Designing a minibinder against a Rahnella toxin

A phenylalanine juts from a helix of the target, its aromatic ring lying near an isoleucine and several charged side chains. The target is a RelE/StbE family addiction module toxin from Rahnella, and an 89-residue minibinder faces this site with its first and fourth helices. All structures and binding changes here are computed predictions, not laboratory observations.

Target sequence: MTKMLVWKPHAQDDREHIFSYVAGENPHAAIELDDDFDAAAERILLSPDMYAAGRVTGTRECIIRKHFRMVYRVTDTEIQIIRLVHSAQHWPEETPI

Starting binder: SVASYREAIDLLIEKTAKLLDEEEKKVLIKVLRSGKPENIPVLLVVIKENAGEPKSETERDELSRKVRRTKRYLNVIFKLRDQIEKALQ

Computed backbone of the complex, before any changes:
């Protein structure tokens, strides 16, 4: 049985802010990046343990386009997308859970 | 460019419409014609009411993703429209 993919509220907010920010500079790039976030979540569903252990204990991180990290947790029933962070951010010090 | 922003707006409208049923699409058209981003919540409420109370965590997550994606696309549609308007003044 496939685990349920869950975007936690902070991750959804992160995604909204990233989309709006990137679209201001390059709207087509924003659309492609936002689709890449969906594609990354699907790759995680297929192979939850493939990506590196995250900086926060119990999480993993998938790098997207070199500049973004998708931070997620695997439970018995869910893949929880916790945050989307830019490489320049001081995760987790600047980004509360 | 203005042309690139108009193309992105058209693409986002198409992607938004693909998420919606026929009743919801009618509301989308009204929101877009209004030119008022403060009308975005009207569509989001219609989506939630049309779906009813989710019966499972899966249904709740699917509804949340639909609502959030619709909101995300519309916010940018109106942002780009505003940028085009300002660039043409």
């Amino acid at each position: 049985m496939t685990k349920m993919l869950v975007w936690k509220p902070h991750a959804q907010d992160d995604r909204e802010h990233i989309f709006s920010y990137v679209a201001g500079e390059n709207p087509h790039a924003a659309i492609e990046l936002d689709d890449d976030f969906d594609a990354a979540a699907e790759r995680i569903l297929l192979s939850p343990d493939m990506y590196a252990a995250g900086r926060v204990t119990g999480t993993r991180e998938c790098i997207i386009r070199k500049h973004f990290r998708m931070v997620y947790r695997v439970t018995d029933t869910e893949i929880q997308i916790i945050r989307l962070v830019h490489s320049a951010q001081h995760w987790p010090e600047e980004t509360p859970i | 460019s203005v042309a690139s922003y108009r193309e992105a707006i058209d693409l986002l409208i198409e992607k938004t419409a693909k998420l919606l049923d026929e009743e919801e699409k009618k509301v989308l058209i009204k929101v877009l014609r209004s030119g008022k981003p403060e009308n975005i919540p009207v569509l989001l409420v219609v989506i939630k009411e049309n779906a009813g109370e989710p019966k499972s965590e899966t249904e709740r997550d699917e509804l949340s993703r639909k609502v959030r994606r619709t909101k995300r696309y519309l916010n940018v549609i109106f942002k780009l429209r505003d940028q085009i308007e300002k660039a043409l003044q």

Each variant makes one edit to the running best, which is initially the starting binder.

Q: Could methionine in place of Tyr73 cost the binder some of its predicted grip?

A: Yes, the modelled grip loosens greatly. Tyr73, on helix 4, rests against target Phe19, and with methionine no reliable pose emerges. A flexible chain may be a poor substitute for ring against ring.

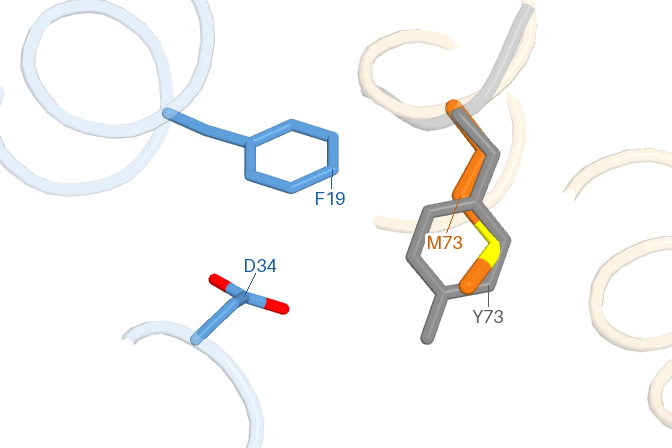
Methionine in place of Tyr73, overlaid on the earlier pose near target Phe19 and Asp34, with the old side chain gray, the new orange and target residues blue. Only one of the repeated predictions is pictured each time, with dashes for its possible hydrogen bonds; the text follows the consensus of the predictions, so the two can differ.

Q: What happens to binding with glutamine in place of Leu11?

A: Predicted binding decreases sharply. This helix 1 leucine meets target Ile31, a greasy partner that probably suits a polar amide badly. The variant cannot be placed with confidence.

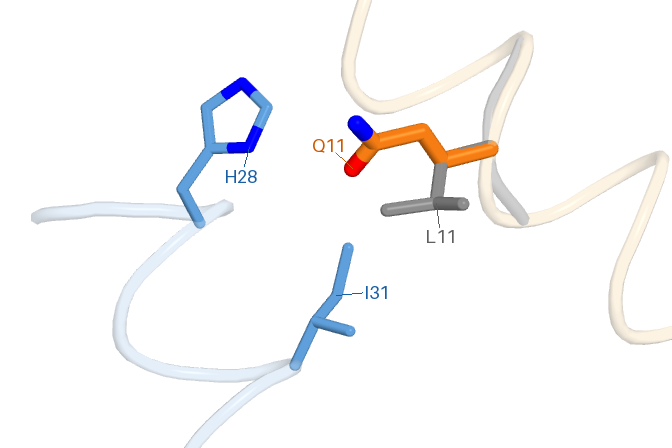
Glutamine in place of Leu11, overlaid on the earlier pose near target His28 and Ile31.

Q: Weaker or stronger: the binder with leucine in place of Arg68?

A: Much weaker, by prediction. Leucine keeps this helix 4 position against target Gln12 but cannot form arginine's salt bridge to Asp13, suggesting that the charge matters.

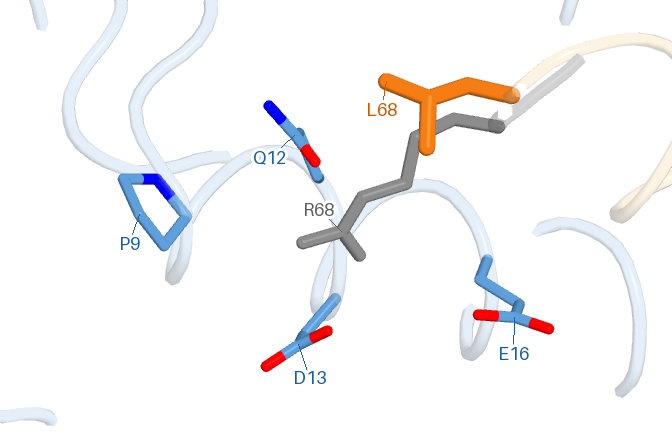
Leucine in place of Arg68, with target Pro9, Gln12, Asp13 and Glu16.

Q: Is glutamate in place of Arg69 tolerated without loss of computed affinity?

A: No, the predicted loss is large, and the pose becomes uncertain. From helix 4, Arg69 pairs with target Asp34 and Asp38, despite the target's nearby Arg15. Reversing the charge probably turns those attractions into repulsion.

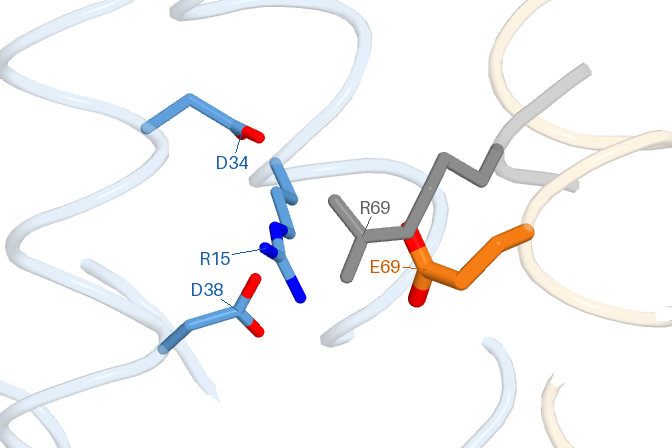
Glutamate in place of Arg69, with target Arg15, Asp34 and Asp38.

Q: How would binding shift with phenylalanine in place of Asp61?

A: It is predicted to weaken. Asp61, on helix 4, only grazes the target strand from Leu5 to Trp7. The binder now adopts a different pose, with the ring against target Glu42, perhaps because it fits poorly beside the strand.

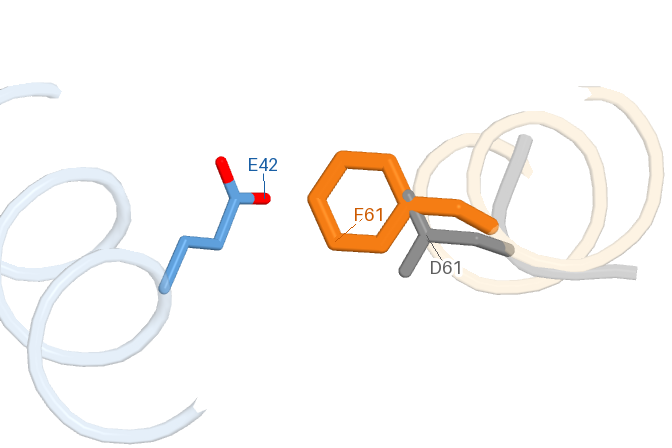
Phenylalanine in place of Asp61 near target Glu42, with the old binder overlaid on the new pose.

Q: Is tyrosine in place of Asp61 harmful or helpful to the complex?

A: Very harmful, as modelled. Tyrosine scarcely reaches target Glu42, while binder Arg68 and Arg69 lose their bridges to target Asp13 and Asp34, respectively. Again a ring here seems to displace the binder.

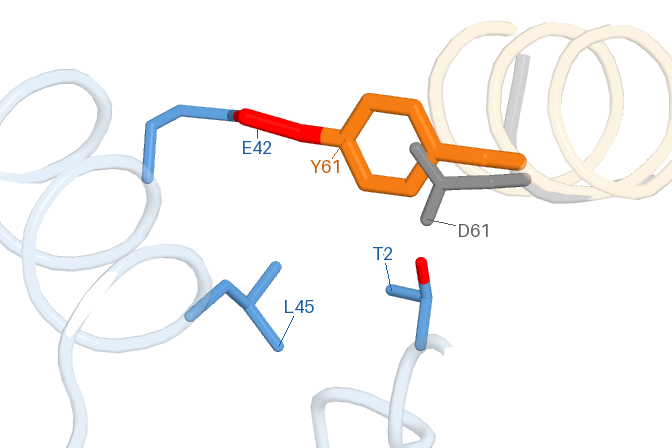
Tyrosine in place of Asp61 near target Thr2, Glu42 and Leu45, with the old binder overlaid on the new pose.

Q: Could glutamate in place of Lys71 cost the binder some grip?

A: Yes, the predicted grip loosens. The helix 4 lysine forms a salt bridge with target Glu16, whereas glutamate, presumably repelled, finds no lasting partner. The pose shifts, rearranging helix 1 around target Gly24 and Pro27.

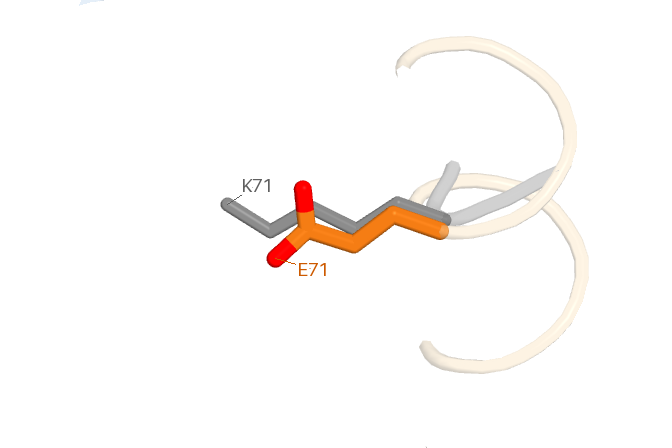
Glutamate in place of Lys71, with the old binder overlaid on the new pose.

Q: What happens to binding with aspartate in place of Glu7?

A: Computed binding falls steeply. Either side chain on helix 1 merely brushes target His28, so the contacts do not explain the drop.

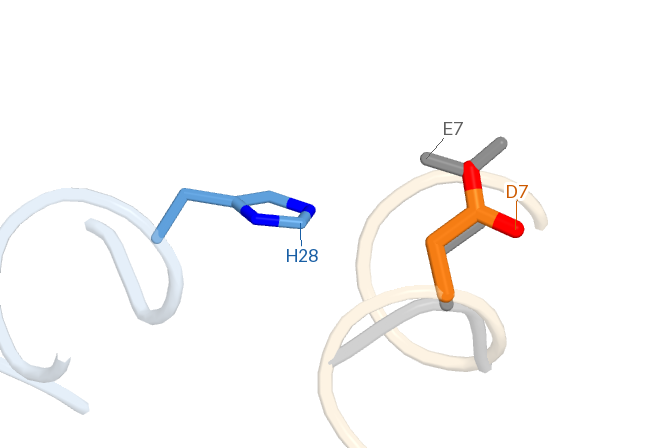
Aspartate in place of Glu7, with target His28.

Q: Weaker or stronger: the binder with phenylalanine in place of Arg65?

A: Stronger in the prediction, and this becomes the running best. The helix 4 arginine hardly engages target Leu5 and Trp7. Phenylalanine nestles against target Trp7, Gln12 and Arg15, and its backbone hydrogen-bonds to Gln12, so the ring plausibly fills an underused surface. Binder Glu57, Thr58 and Asp61 also gain contacts, although Arg72 loses its bridge to target Asp34.

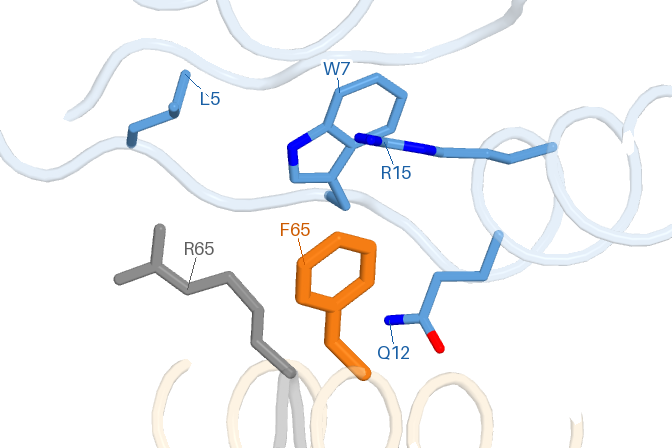
Phenylalanine in place of Arg65, with target Leu5, Trp7, Gln12 and Arg15.

Q: With Phe65 present, is leucine in place of Arg68 tolerated?

A: No, much predicted affinity is lost. Arg68 now bridges both target Asp13 and Glu16, and leucine retains only the contact with Gln12. Binder Arg69 also loses its bridge to target Asp34. Position 68 apparently still needs its charge.

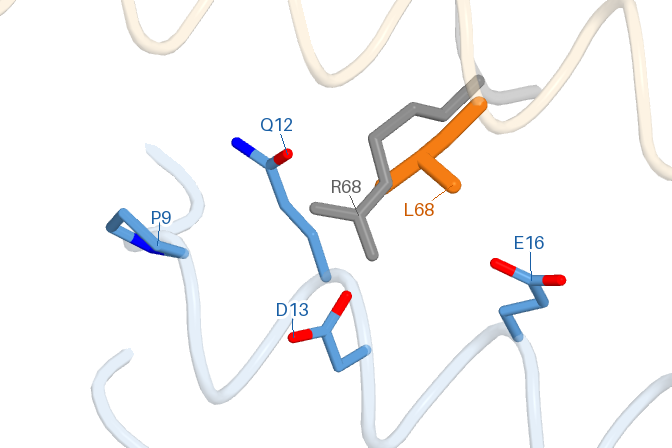
Leucine in place of Arg68 in the Phe65 binder, with target Pro9, Gln12, Asp13 and Glu16.

Q: How would binding shift with glutamine in place of Ser64?

A: It is expected to stay about level, so serine remains. Both residues hydrogen-bond from helix 4 to target Gln12, and glutamine's extra packing there brings no evident benefit.

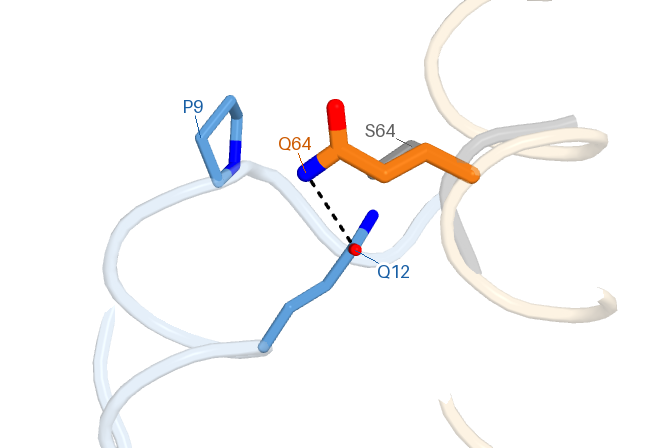
Glutamine in place of Ser64, with target Pro9 and Gln12.

Q: Is threonine in place of Arg72 harmful or helpful to the complex?

A: Helpful, as computed, and the edit joins Phe65 in the running best. The helix 4 arginine lies against target Glu16 and Phe19, but close to the positive Arg15. Threonine keeps the Phe19 contact and probably relieves that repulsion. Binder Leu12 also settles against target Phe19, though binder Lys15 now brings its own charge near target Arg15.

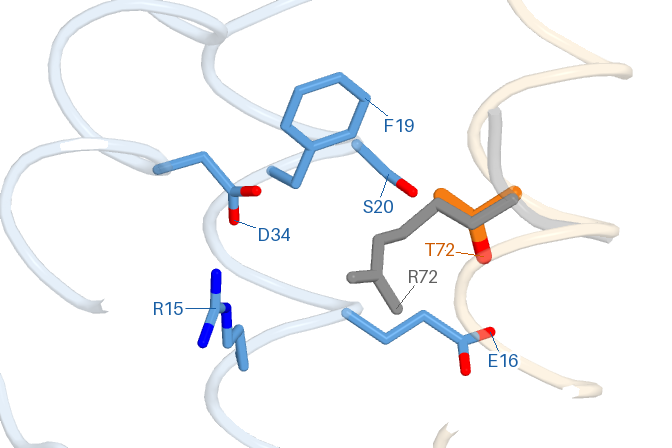
Threonine in place of Arg72, with target Arg15, Glu16, Phe19, Ser20 and Asp34.

Q: Could glycine in place of Ala8 cost the binder some grip?

A: Yes, the modelled grip loosens. Alanine only skims target Pro27, His28 and Ile31, and glycine still skims the latter two. With so little contact lost, the cause may be glycine's flexibility destabilizing helix 1.

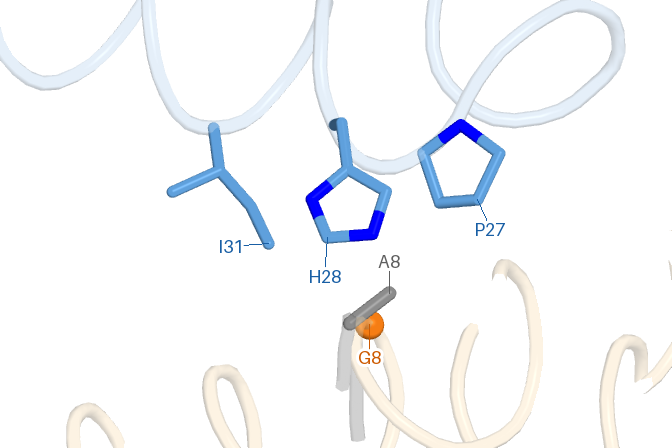
Glycine in place of Ala8, with target Pro27, His28 and Ile31.

Q: What happens to binding with tryptophan in place of Leu11?

A: Predicted binding decreases. Tryptophan reaches target His28 and Glu32 as well as Ile31, but binder Arg68 loses its bridge to target Glu16. The extra bulk may disturb the fit elsewhere, so touching more of the target need not help.

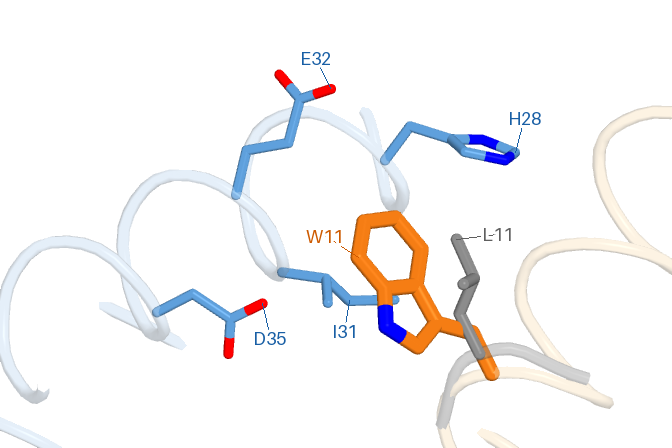
Tryptophan in place of Leu11, with target His28, Ile31, Glu32 and Asp35.

Q: Weaker or stronger: the binder with alanine in place of Ser64?

A: Neither; the prediction is about the same, and serine stays. Alanine gives up the hydrogen bond to target Gln12, which therefore seems dispensable.

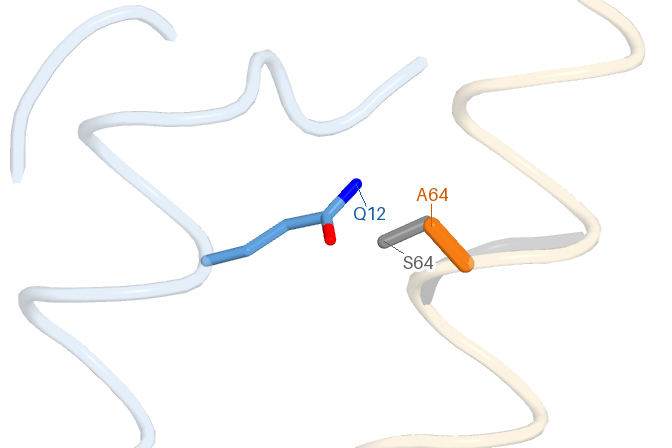
Alanine in place of Ser64, with target Gln12.

Q: Is serine in place of Glu7 tolerated?

A: Yes, with computed affinity roughly unchanged, though the edit is not kept. Glu7 now leans on target His28, which serine hardly reaches. That contact appears to matter little, leaving the earlier aspartate result unexplained.

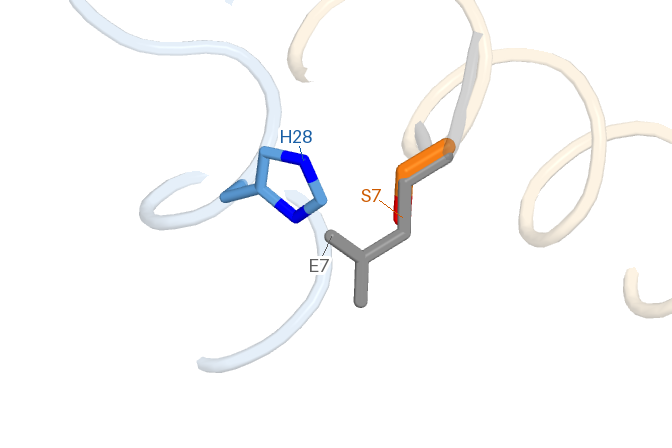
Serine in place of Glu7, with target His28.

Q: How would binding shift with leucine in place of Asp61?

A: Little change is predicted, and aspartate stays. Leucine preserves the contact with target Val6 and the backbone hydrogen bond to Gln12. It trades a salt bridge with target Lys8 for packing against Pro9, apparently an even exchange.

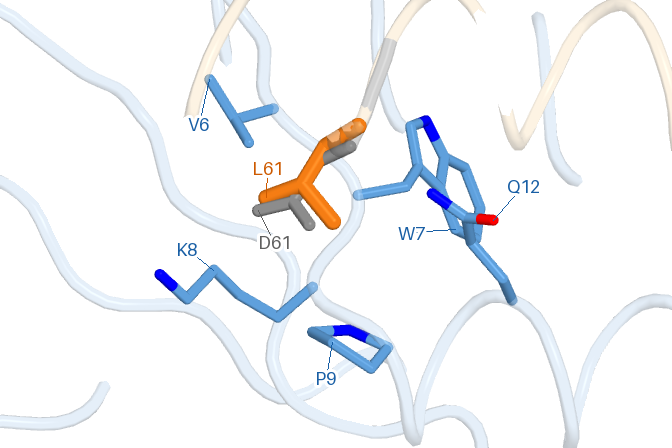
Leucine in place of Asp61, with target Val6, Trp7, Lys8, Pro9 and Gln12.

Q: Is aspartate in place of Tyr73 harmful or helpful to the complex?

A: Severely harmful, by prediction. Tyrosine lies against target Phe19 and now hydrogen-bonds to Asp34. Aspartate barely reaches Phe19, and binder Leu11, Phe65 and Arg69 lose contacts too. As with methionine, the missing ring is a likely cause.

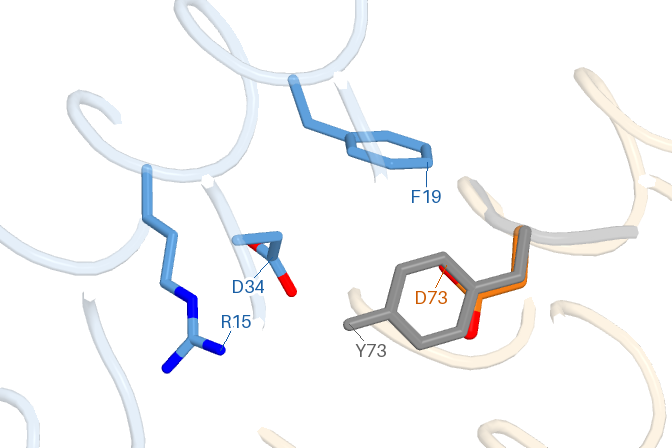
Aspartate in place of Tyr73, with target Arg15, Phe19 and Asp34.

The best design overall carries phenylalanine in place of Arg65 and threonine in place of Arg72. It is predicted to bind far better than the start, with a confidently modelled interface.

Final binder: SVASYREAIDLLIEKTAKLLDEEEKKVLIKVLRSGKPENIPVLLVVIKENAGEPKSETERDELSFKVRRTKTYLNVIFKLRDQIEKALQ

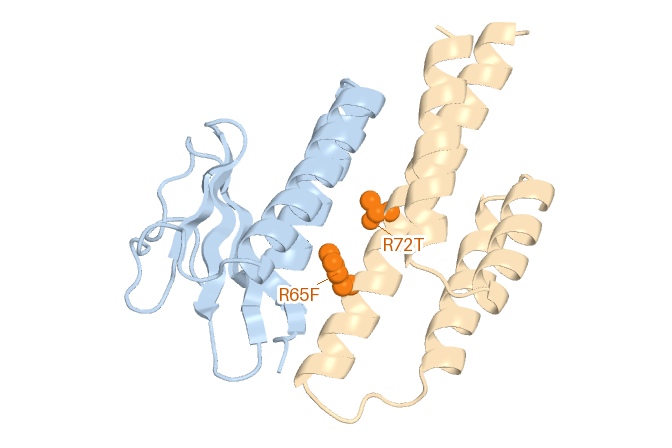
The final complex, with the target pale blue, the binder pale orange and the Phe65 and Thr72 side chains as orange spheres.

Against this target, the predictions favor aromatic rings at binder position 65, beside target Trp7, and at 73, beside target Phe19. They favor arginine at 68 for target Asp13 and Glu16, and at 69 for target Asp34 and Asp38, but a small neutral residue at 72, near target Arg15. On helix 1, they prefer a medium-sized hydrophobic residue at 11, against target Ile31, and alanine over glycine at 8.

Binder position 64 is forgiving, and the final design also accepts serine at 7 or leucine at 61. The predictions argue against removing the ring at 73 or the positive charge at 68 or 69, and against polar or oversized residues at 11. At least in the starting binder, they also disfavor aromatic rings at 61, glutamate at 71 and aspartate at 7.